Biochemist: How does an antibody grip a surface where greasy helical side chains sit among acids and lysine- and arginine-bearing loops? That is the problem posed by mitochondrial succinate dehydrogenase assembly factor 2 from Caenorhabditis briggsae.

The target is: MTTLLGPITRRFLSATQIARSLTRAEVPGEQLDAKRARLLYQSKKRGILENDILLGNFAEENLKKMSEPELKAYDKLINGEHMEWDLFYYLSNKKTPPEDVEKCSVYQKVKKFVDEKRVPRS

The starting Fv is: VH: EVQLVQSGAEVKKPGSSVKVSCKASGYTFSFDSVSWVRQAPGQGLEWMGEISTFYDFIYYAQKFQGRVTITADESTSTAYMELSSLRSEDTAVYYCARRLFPEASSLYWGQGTLVTVSS VL: NFMLTQPHSVSESPGKTVTISCTRSSGSIDSNYVQWYQQRPGSAPTTVIYRDDKRPSGVPDRFSGSIDSSSNSASLTISGLKTEDEADYYCQSHDISLYGRVFGGGTKLTVL

Computed backbone of the complex, before any changes:
């Protein structure tokens, strides 16, 4: 009975409610649709305008198309140990990302998306 | 603490342009973004655009697209907003603002610049 | 794109509590953080709430922010009203589809 109540309890919370209660932590046993909704919410609410725009728009366009391994990698990227402005520095070419980030295919997708939005320098 | 000091009040004729400056000063200033917001007399706050000088991104409110140009000179820690084809309804106080905290995009505001457009 | 709608004015007596609403016209109020600014007459705005419910250092704890998903609104609540709280108050959020910031129309608070 205890085993059945754990997963059921989590299904009663909306994706938005789950995201508000679980700041940057992964939700154990999370369903794929709930993970997409949570990651969309988290991508839009970074706290700095630049990342809200860049990650929020990436998520709106791409999360529906991403496989579960890709969603897990994205979750790790945006909710991992990096400081919020370090992620922005990597995406904006102001800092070289660590090798594990550089090699991440999901990071490269985000980077390409951001590079396509960059204003040409005069 | 970082301060934002804006250029002085201006009186302009319709059809002309105005360029308002916003100089950041302080010991450890990091000039990473500047937002521009205006306020017509007795009216609310209206966002015009924002430049992220650290990241080469410039955003304009759709209403001002084509009339507003936002630039920055990192060597002098000065941002600029130029509004062209001025009309009487462009009479307003123009504010520059920066990020209040490194981790948040809440605004810290300059003193404002009154631009009066009259014939 | 969306609008943020505030009441034009509110009033209340010193020592009482007032709540100023900020209703989002489309999409969820939860989708993006809400900031609140105070503007006294003749002055530039200053932040009183950021990230929905956080206070900057120096802002009294009688200022609080909250989100109500059911009414799709944010609220600024000021308890223990003082005459110095008489000001215009603006909510603000990000609209990522328009790559920018959206301000509410502002609310004049009168302390009677």
């Amino acid at each position: 009975m205890t085993t059945l109540l754990g997963p059921i309890t989590r299904r009663f919370l909306s994706a938005t409610q789950i995201a508000r209660s679980l700041t940057r932590a992964e939700v154990p046993g999370e369903q794929l649709d709930a993970k997409r909704a949570r990651l969309l919410y988290q991508s839009k609410k970074r706290g700095i305008l630049e990342n809200d725009i860049l990650l929020g728009n990436f998520a709106e366009e791409n999360l529906k198309k991403m496989s579960e391994p890709e969603l897990k990698a994205y979750d790790k990227l945006i909710n991992g140990e990096h400081m919020e402005w370090d992620l922005f520095y990597y995406l904006s070419n102001k800092k070289t990302p660590p090798e594990d980030v550089e090699k991440c295919s999901v990071y490269q997708k985000v980077k390409k998306f951001v590079d396509e939005k960059r204003v040409p320098r005069s | 603490e970082v301060q934002l000091v804006q250029s002085g009040a201006e009186v302009k004729k319709p059809g002309s342009s105005v360029k308002v400056s916003c100089k950041a000063s302080g010991y450890t200033f990091s000039f990473d973004s500047v937002s521009w917001v205006r306020q017509a007399p007795g009216q609310g706050l209206e966002w015009m655009g924002e430049i992220s000088t650290f990241y080469d991104f410039i955003y304009y409110a759709q209403k001002f697209q084509g009339r507003v140009t936002i630039t920055a000179d990192e060597s002098t820690s000065t941002a600029y907003m130029e509004l062209s084809s001025l009309r009487s309804e462009d009479t307003a106080v123009y504010y520059c603002a920066r990020r209040l905290f490194p981790e948040a995009s809440s605004l810290y505001w300059g003193q404002g610049t009154l631009v009066t457009v009259s014939s | 794109n969306f609008m943020l709608t505030q009441p034009h004015s509110v009033s209340e007596s010193p020592g009482k509590t007032v709540t100023i609403s900020c209703t989002r016209s489309s999409g969820s109020i939860d989708s993006n953080y809400v900031q609140w600014y105070q503007q006294r007459p003749g002055s530039a705005p200053t932040t009183v709430i950021y990230r929905d419910d956080k206070r900057p250092s120096g802002v009294p704890d009688r200022f609080s922010g909250s989100i109500d998903s059911s009414s799709n609104s944010a609220s600024l609540t000021i308890s223990g009203l003082k005459t110095e709280d008489e000001a215009d108050y603006y909510c603000q959020s990000h609209d990522i589809s328009l790559y920018g910031r959206v301000f509410g129309g502002g609310t004049k608070l009168t302390v009677l």

Structural biologist: Every structure and binding effect here is computed; none is measured. H: and L: mark the antibody's heavy and light chains, each numbered sequentially, and target residues have no prefix. Each mutant faces the baseline, the best design so far.

Biochemist: What about H:tyrosine 55 to leucine, H:glutamate 103 to alanine and L:histidine 94 to isoleucine?

Structural biologist: H:Tyr55 has no stable partner, H:Glu103 lies against Trp85, and L:His94 touches Leu49 and hydrogen-bonds to Asp52. The mutant probably ranks lower. In a shifted pose, leucine reaches Glu50, Phe88 and Ser92, but losing the Asp52 bond and most Trp85 contact may outweigh that.

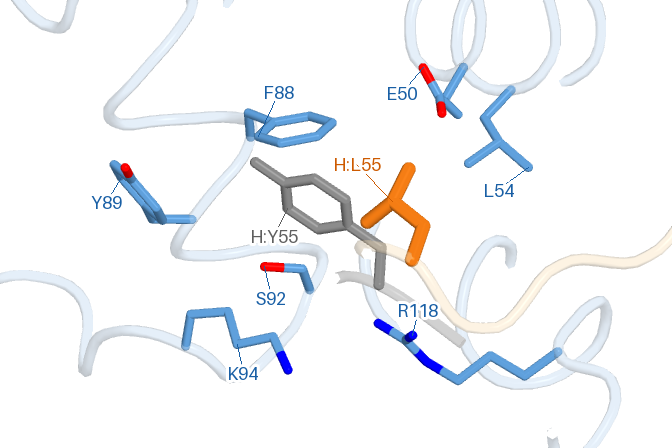
H:tyrosine 55 to leucine near Glu50, Phe88 and Ser92, with the old side chain gray, the new orange and target residues blue. Each close-up shows one of several predicted models, with close polar atoms joined by dashes; the text goes by what most predictions agree on, which may be fewer bonds.

Biochemist: And H:isoleucine 58 to phenylalanine, H:glutamate 103 to histidine and L:tyrosine 33 to glutamine?

Structural biologist: H:Ile58 grazes Val119, H:Glu103 meets Trp85, and L:Tyr33 covers Lys45 and Gly47. Predicted affinity is far lower. No reliable pose emerges, so contacts cannot explain why.

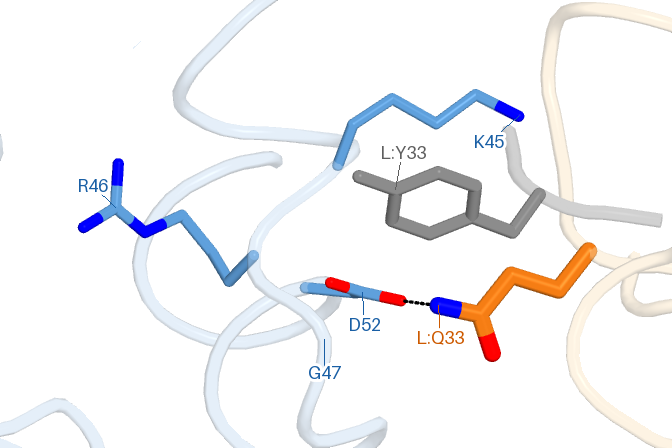
L:tyrosine 33 to glutamine near Lys45 and Gly47.

Biochemist: H:phenylalanine 54 to tyrosine, H:arginine 99 to serine and H:glutamate 103 to isoleucine?

Structural biologist: H:Phe54 rests on Tyr89, H:Arg99 salt-bridges Glu50, and H:Glu103 meets Trp85. The set is predicted to be damaging. The pose moves and tyrosine hydrogen-bonds to Tyr89, but the salt bridge and Trp85 contact disappear, plausibly costing more.

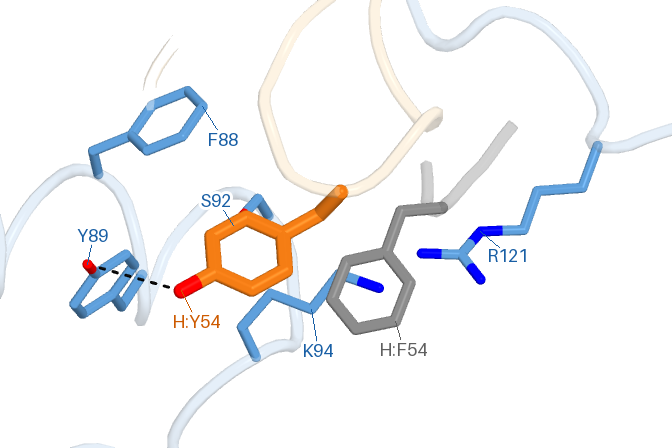
H:phenylalanine 54 to tyrosine near Phe88, Tyr89 and Lys94.

Biochemist: H:glutamate 50 to arginine, L:tyrosine 33 to glutamine and L:histidine 94 to isoleucine?

Structural biologist: H:Glu50 touches Leu49 near the target's like-charged Glu50, L:Tyr33 covers Lys45 and Gly47, and L:His94 bonds to Asp52. This ranks far lower. Without a trustworthy pose the cause is unclear, though both mutants carrying L:Gln33 fare this way.

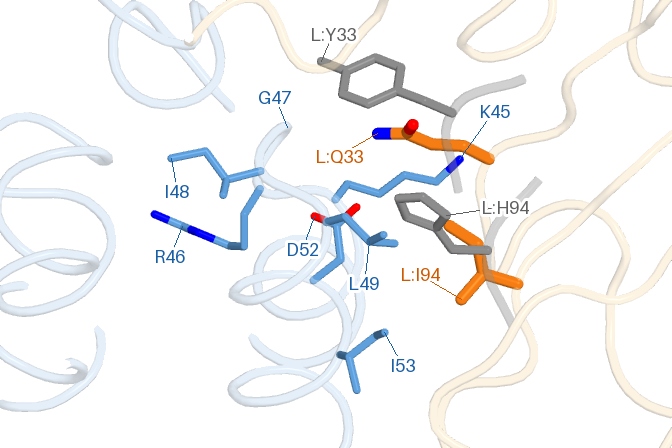
L:histidine 94 to isoleucine and L:tyrosine 33 to glutamine near Lys45, Leu49 and Asp52.

Biochemist: How about H:phenylalanine 31 to aspartate, H:phenylalanine 57 to methionine and L:tyrosine 33 to phenylalanine?

Structural biologist: H:Phe31 lacks a steady partner, H:Phe57 contacts Phe88, Val114 and Arg118, and L:Tyr33 covers Lys45 and Gly47. The combination is predicted to be beneficial and becomes the baseline. Methionine nestles among Leu54, Val114, Lys117 and Arg118, L:Phe33 adds Arg46, and H:Asp31 brushes Lys94. Flexible methionine may make room for H:Tyr55, which now touches Glu50 and Leu54 and hydrogen-bonds to Asn51, but no replacement is isolated.

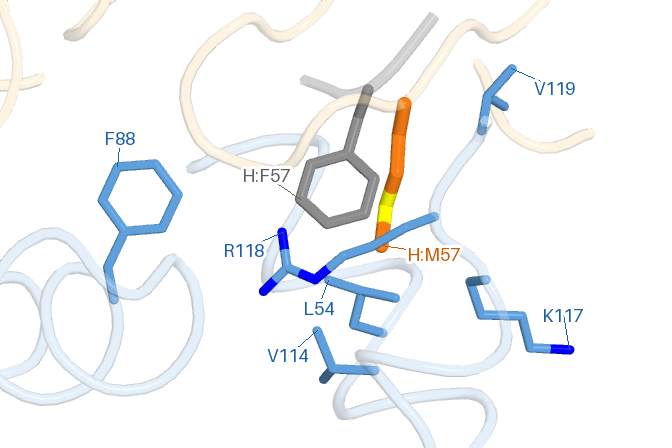
H:phenylalanine 57 to methionine near Leu54, Val114 and Arg118.

Biochemist: H:tyrosine 55 to leucine, H:phenylalanine 101 to histidine and L:phenylalanine 33 to serine?

Structural biologist: H:Tyr55 bonds to Asn51 amid Leu54, Phe88 and Leu91, H:Phe101 contacts Ile48 and Tyr89, and L:Phe33 spans Lys45 to Gly47. Predicted affinity is lower. Leucine loses Asn51, Leu54 and Leu91, while histidine and serine only skim the target, suggesting too little packing.

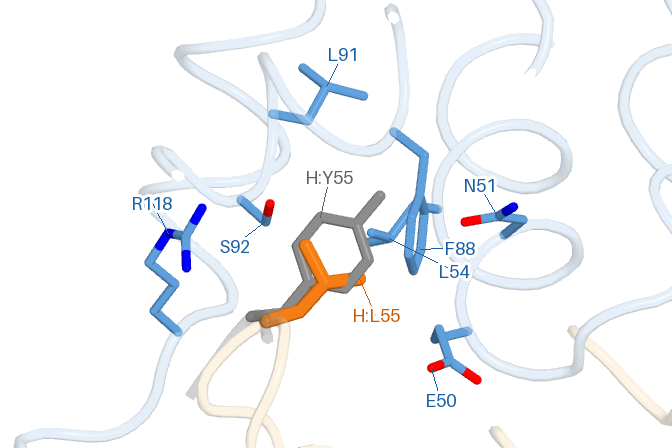
H:tyrosine 55 to leucine near Asn51, Leu54 and Leu91.

Biochemist: H:methionine 57 to leucine alone?

Structural biologist: Methionine touches Leu54, Val114, Lys117 and Arg118. The replacement is predicted to be deleterious. Leucine keeps only Leu54 and Lys117, probably because its shorter, branched chain cannot span the patch.

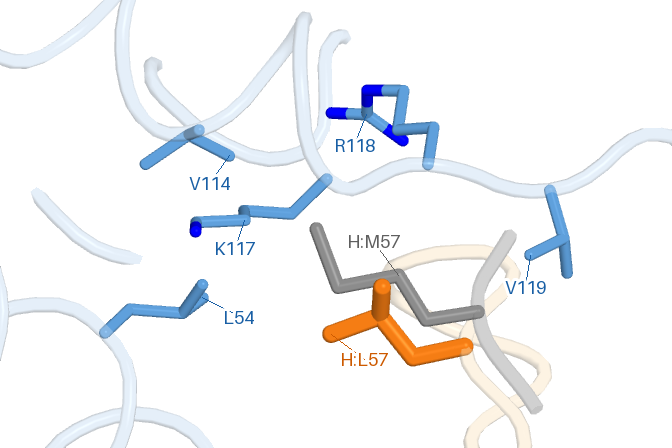
H:methionine 57 to leucine near Leu54, Val114 and Lys117.

Biochemist: What of H:aspartate 31, L:aspartate 30 and L:phenylalanine 33, each to tryptophan?

Structural biologist: H:Asp31 brushes Lys94, L:Asp30 bonds to Tyr41 and salt-bridges Lys45, and L:Phe33 spans Lys45 to Gly47. This ranks slightly lower. H:Trp31 gains Phe88 and L:Trp33 bonds to the Lys45 backbone, perhaps nearly offsetting the loss of L:Asp30's side-chain bonds and of H:Phe54's packing around Tyr89.

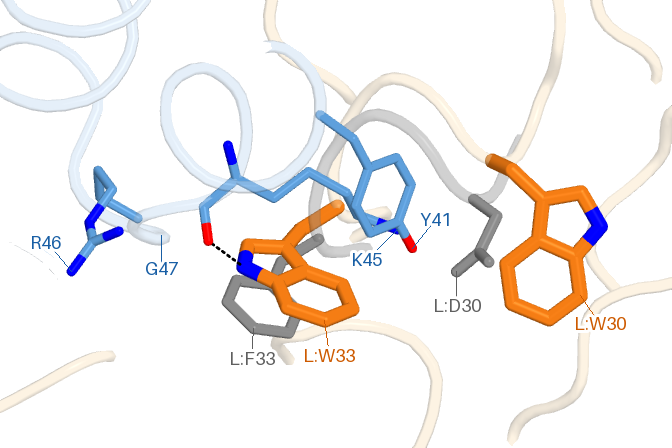
L:phenylalanine 33 and L:aspartate 30 to tryptophan near Tyr41 and Lys45.

Biochemist: H:alanine 104 to proline?

Structural biologist: Alanine just grazes Ile48. Proline is predicted to be advantageous and joins the baseline. Its ring presses against Ile48 and Trp85, likely burying more nonpolar surface, and may also stiffen the loop.

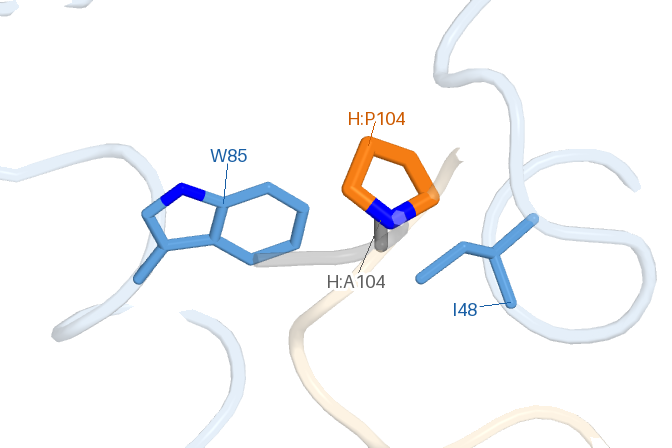
H:alanine 104 to proline near Ile48 and Trp85.

Biochemist: H:tyrosine 55 to leucine, L:phenylalanine 33 to tyrosine and L:histidine 94 to isoleucine?

Structural biologist: H:Tyr55 bonds to Asn51, L:Phe33 covers Lys45 and Gly47, and L:His94 bonds to Asp52 beside Ile48 and Leu49. The mutant ranks lower. L:Tyr33 gains a bond to Arg11, but the aliphatic replacements cannot supply either original hydrogen bond, a plausible cost.

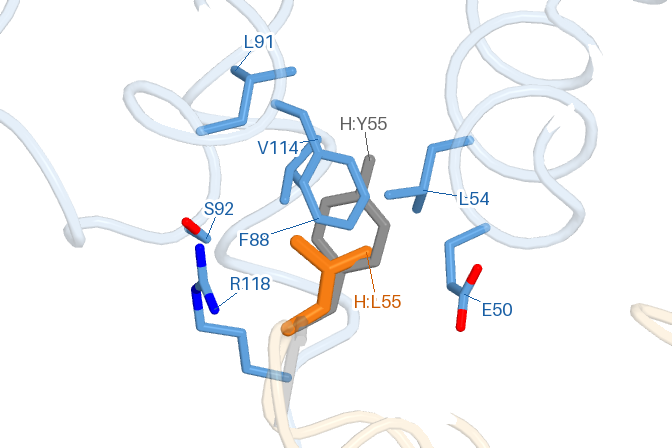
H:tyrosine 55 to leucine near Glu50, Leu54 and Phe88.

Biochemist: And H:tyrosine 55 to phenylalanine, L:phenylalanine 33 to tyrosine and L:histidine 94 to valine?

Structural biologist: The same contacts are in play, including Asn51, Lys45 and Asp52. Predicted affinity is lower. Both rings keep similar packing and valine retains Leu49, so the missing Asn51 and Asp52 bonds may matter, as may H:Pro104 leaving Trp85.

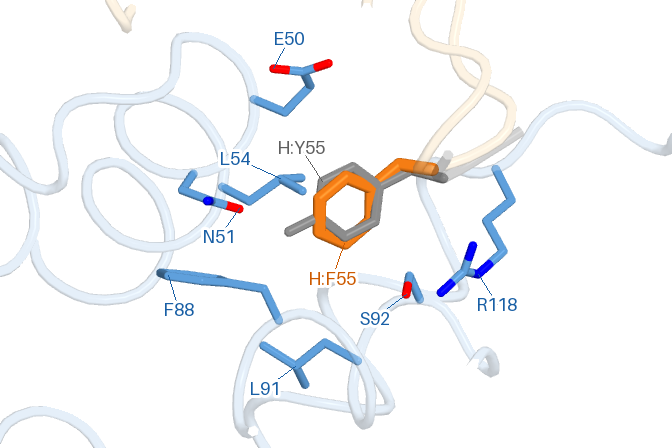
H:tyrosine 55 to phenylalanine near Asn51, Leu54 and Leu91.

Biochemist: H:arginine 99 to tyrosine, L:tyrosine 99 to glutamate and L:glycine 100 to threonine?

Structural biologist: H:Arg99 touches Ile48 and salt-bridges Glu50, L:Tyr99 rests on Ile53, and L:Gly100 skims Leu49 and Ile53. This ranks higher, and all three enter the baseline. H:Tyr99 keeps Ile48 and hydrogen-bonds to Glu50 and the Leu49 backbone. L:Glu99 keeps Ile53 and bonds to Asn57, while threonine grazes Leu49. Together, the new bonds may more than repay the lost salt bridge.

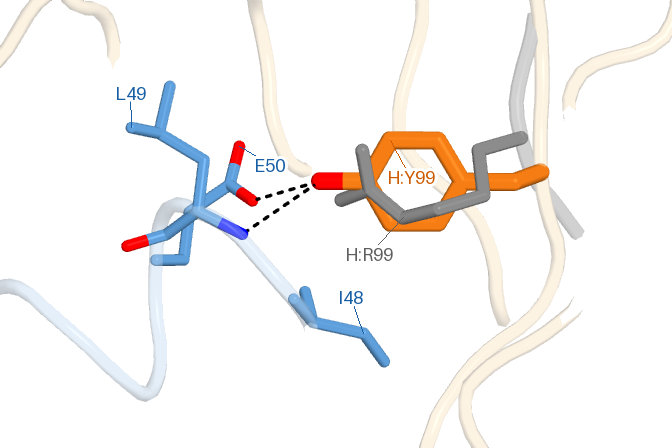
H:arginine 99 to tyrosine near Ile48, Leu49 and Glu50.

Biochemist: H:tyrosine 55 to isoleucine, L:aspartate 30 to glycine and L:phenylalanine 33 to tyrosine?

Structural biologist: H:Tyr55 bonds to Asn51, L:Asp30 now holds Lys45 only through a backbone bond, and L:Phe33 spans Lys45 to Gly47. The set is predicted to be about neutral, so the baseline stands. Glycine preserves that backbone bond, and L:Tyr33 still covers the loop. Isoleucine loses Asn51 but, unlike leucine, keeps Leu54 and Leu91, suggesting that good packing can suffice here.

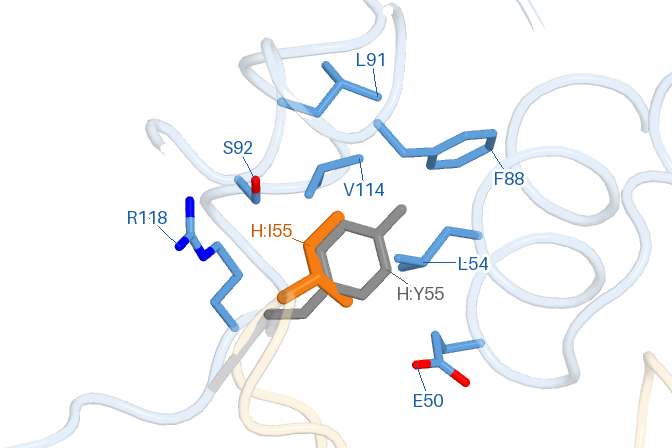
H:tyrosine 55 to isoleucine near Leu54, Leu91 and Val114.

Biochemist: H:tyrosine 55 to phenylalanine, L:histidine 94 to isoleucine and L:threonine 100 to glycine?

Structural biologist: H:Tyr55 bonds to Asn51, L:His94 bonds to Asp52, and L:Thr100 grazes Leu49. These replacements are predicted to be damaging. Phenylalanine packs much as tyrosine does, isoleucine holds only Leu49, and glycine skims the surface. Both hydrogen bonds vanish, as does H:Tyr99's bond to Leu49. Since losing Asn51 can be tolerated, I suspect the histidine replacement, although it never occurs alone.

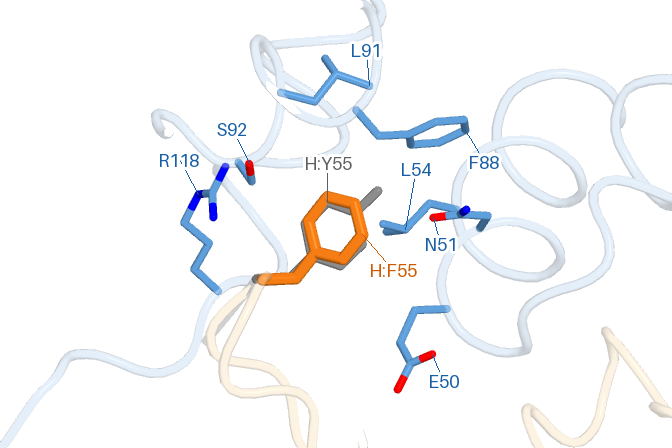
H:tyrosine 55 to phenylalanine near Asn51, Phe88 and Leu91.

Biochemist: Which design ranks highest overall?

Structural biologist: The one carrying H:Asp31, H:Met57, H:Tyr99, H:Pro104, L:Phe33, L:Glu99 and L:Thr100. Its predicted affinity is far higher than the start's, and its interface is modelled with confidence.

Its sequence is: VH: EVQLVQSGAEVKKPGSSVKVSCKASGYTFSDDSVSWVRQAPGQGLEWMGEISTFYDMIYYAQKFQGRVTITADESTSTAYMELSSLRSEDTAVYYCARYLFPEPSSLYWGQGTLVTVSS VL: NFMLTQPHSVSESPGKTVTISCTRSSGSIDSNFVQWYQQRPGSAPTTVIYRDDKRPSGVPDRFSGSIDSSSNSASLTISGLKTEDEADYYCQSHDISLETRVFGGGTKLTVL

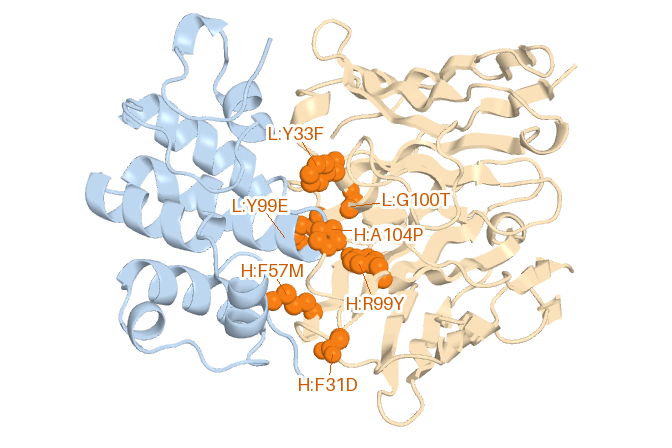
The whole final complex, with the target pale blue, the binder pale orange and side chains that differ from the start as orange spheres.

Biochemist: So what does this target want from a binder?

Structural biologist: The predictions favor nonpolar packing edged with hydrogen bonds. On the helices, that means H:Phe54 against Phe88 and Tyr89, a side chain like H:Tyr55 that reaches Leu54 and Leu91, long, flexible H:Met57 across Val114, and compact H:Pro104 against Trp85. From Lys45 to Asn57, they favor an aromatic ring like L:Phe33 over the loop, plus polar partners: H:Tyr99 for Glu50, L:His94 for Asp52 and L:Glu99 for Asn57. Acidic H:Asp56 and H:Glu74 pair with Arg121, and L:Asp52 with Lys45.

They disfavor leucine at H:55 or H:57, glutamine or serine at L:33, aliphatic residues at L:94, and a side chain at H:99 too short to reach Glu50. Only the preferences at H:57 and H:104 rest on single replacements; the others are inferred from combinations and modelled contacts.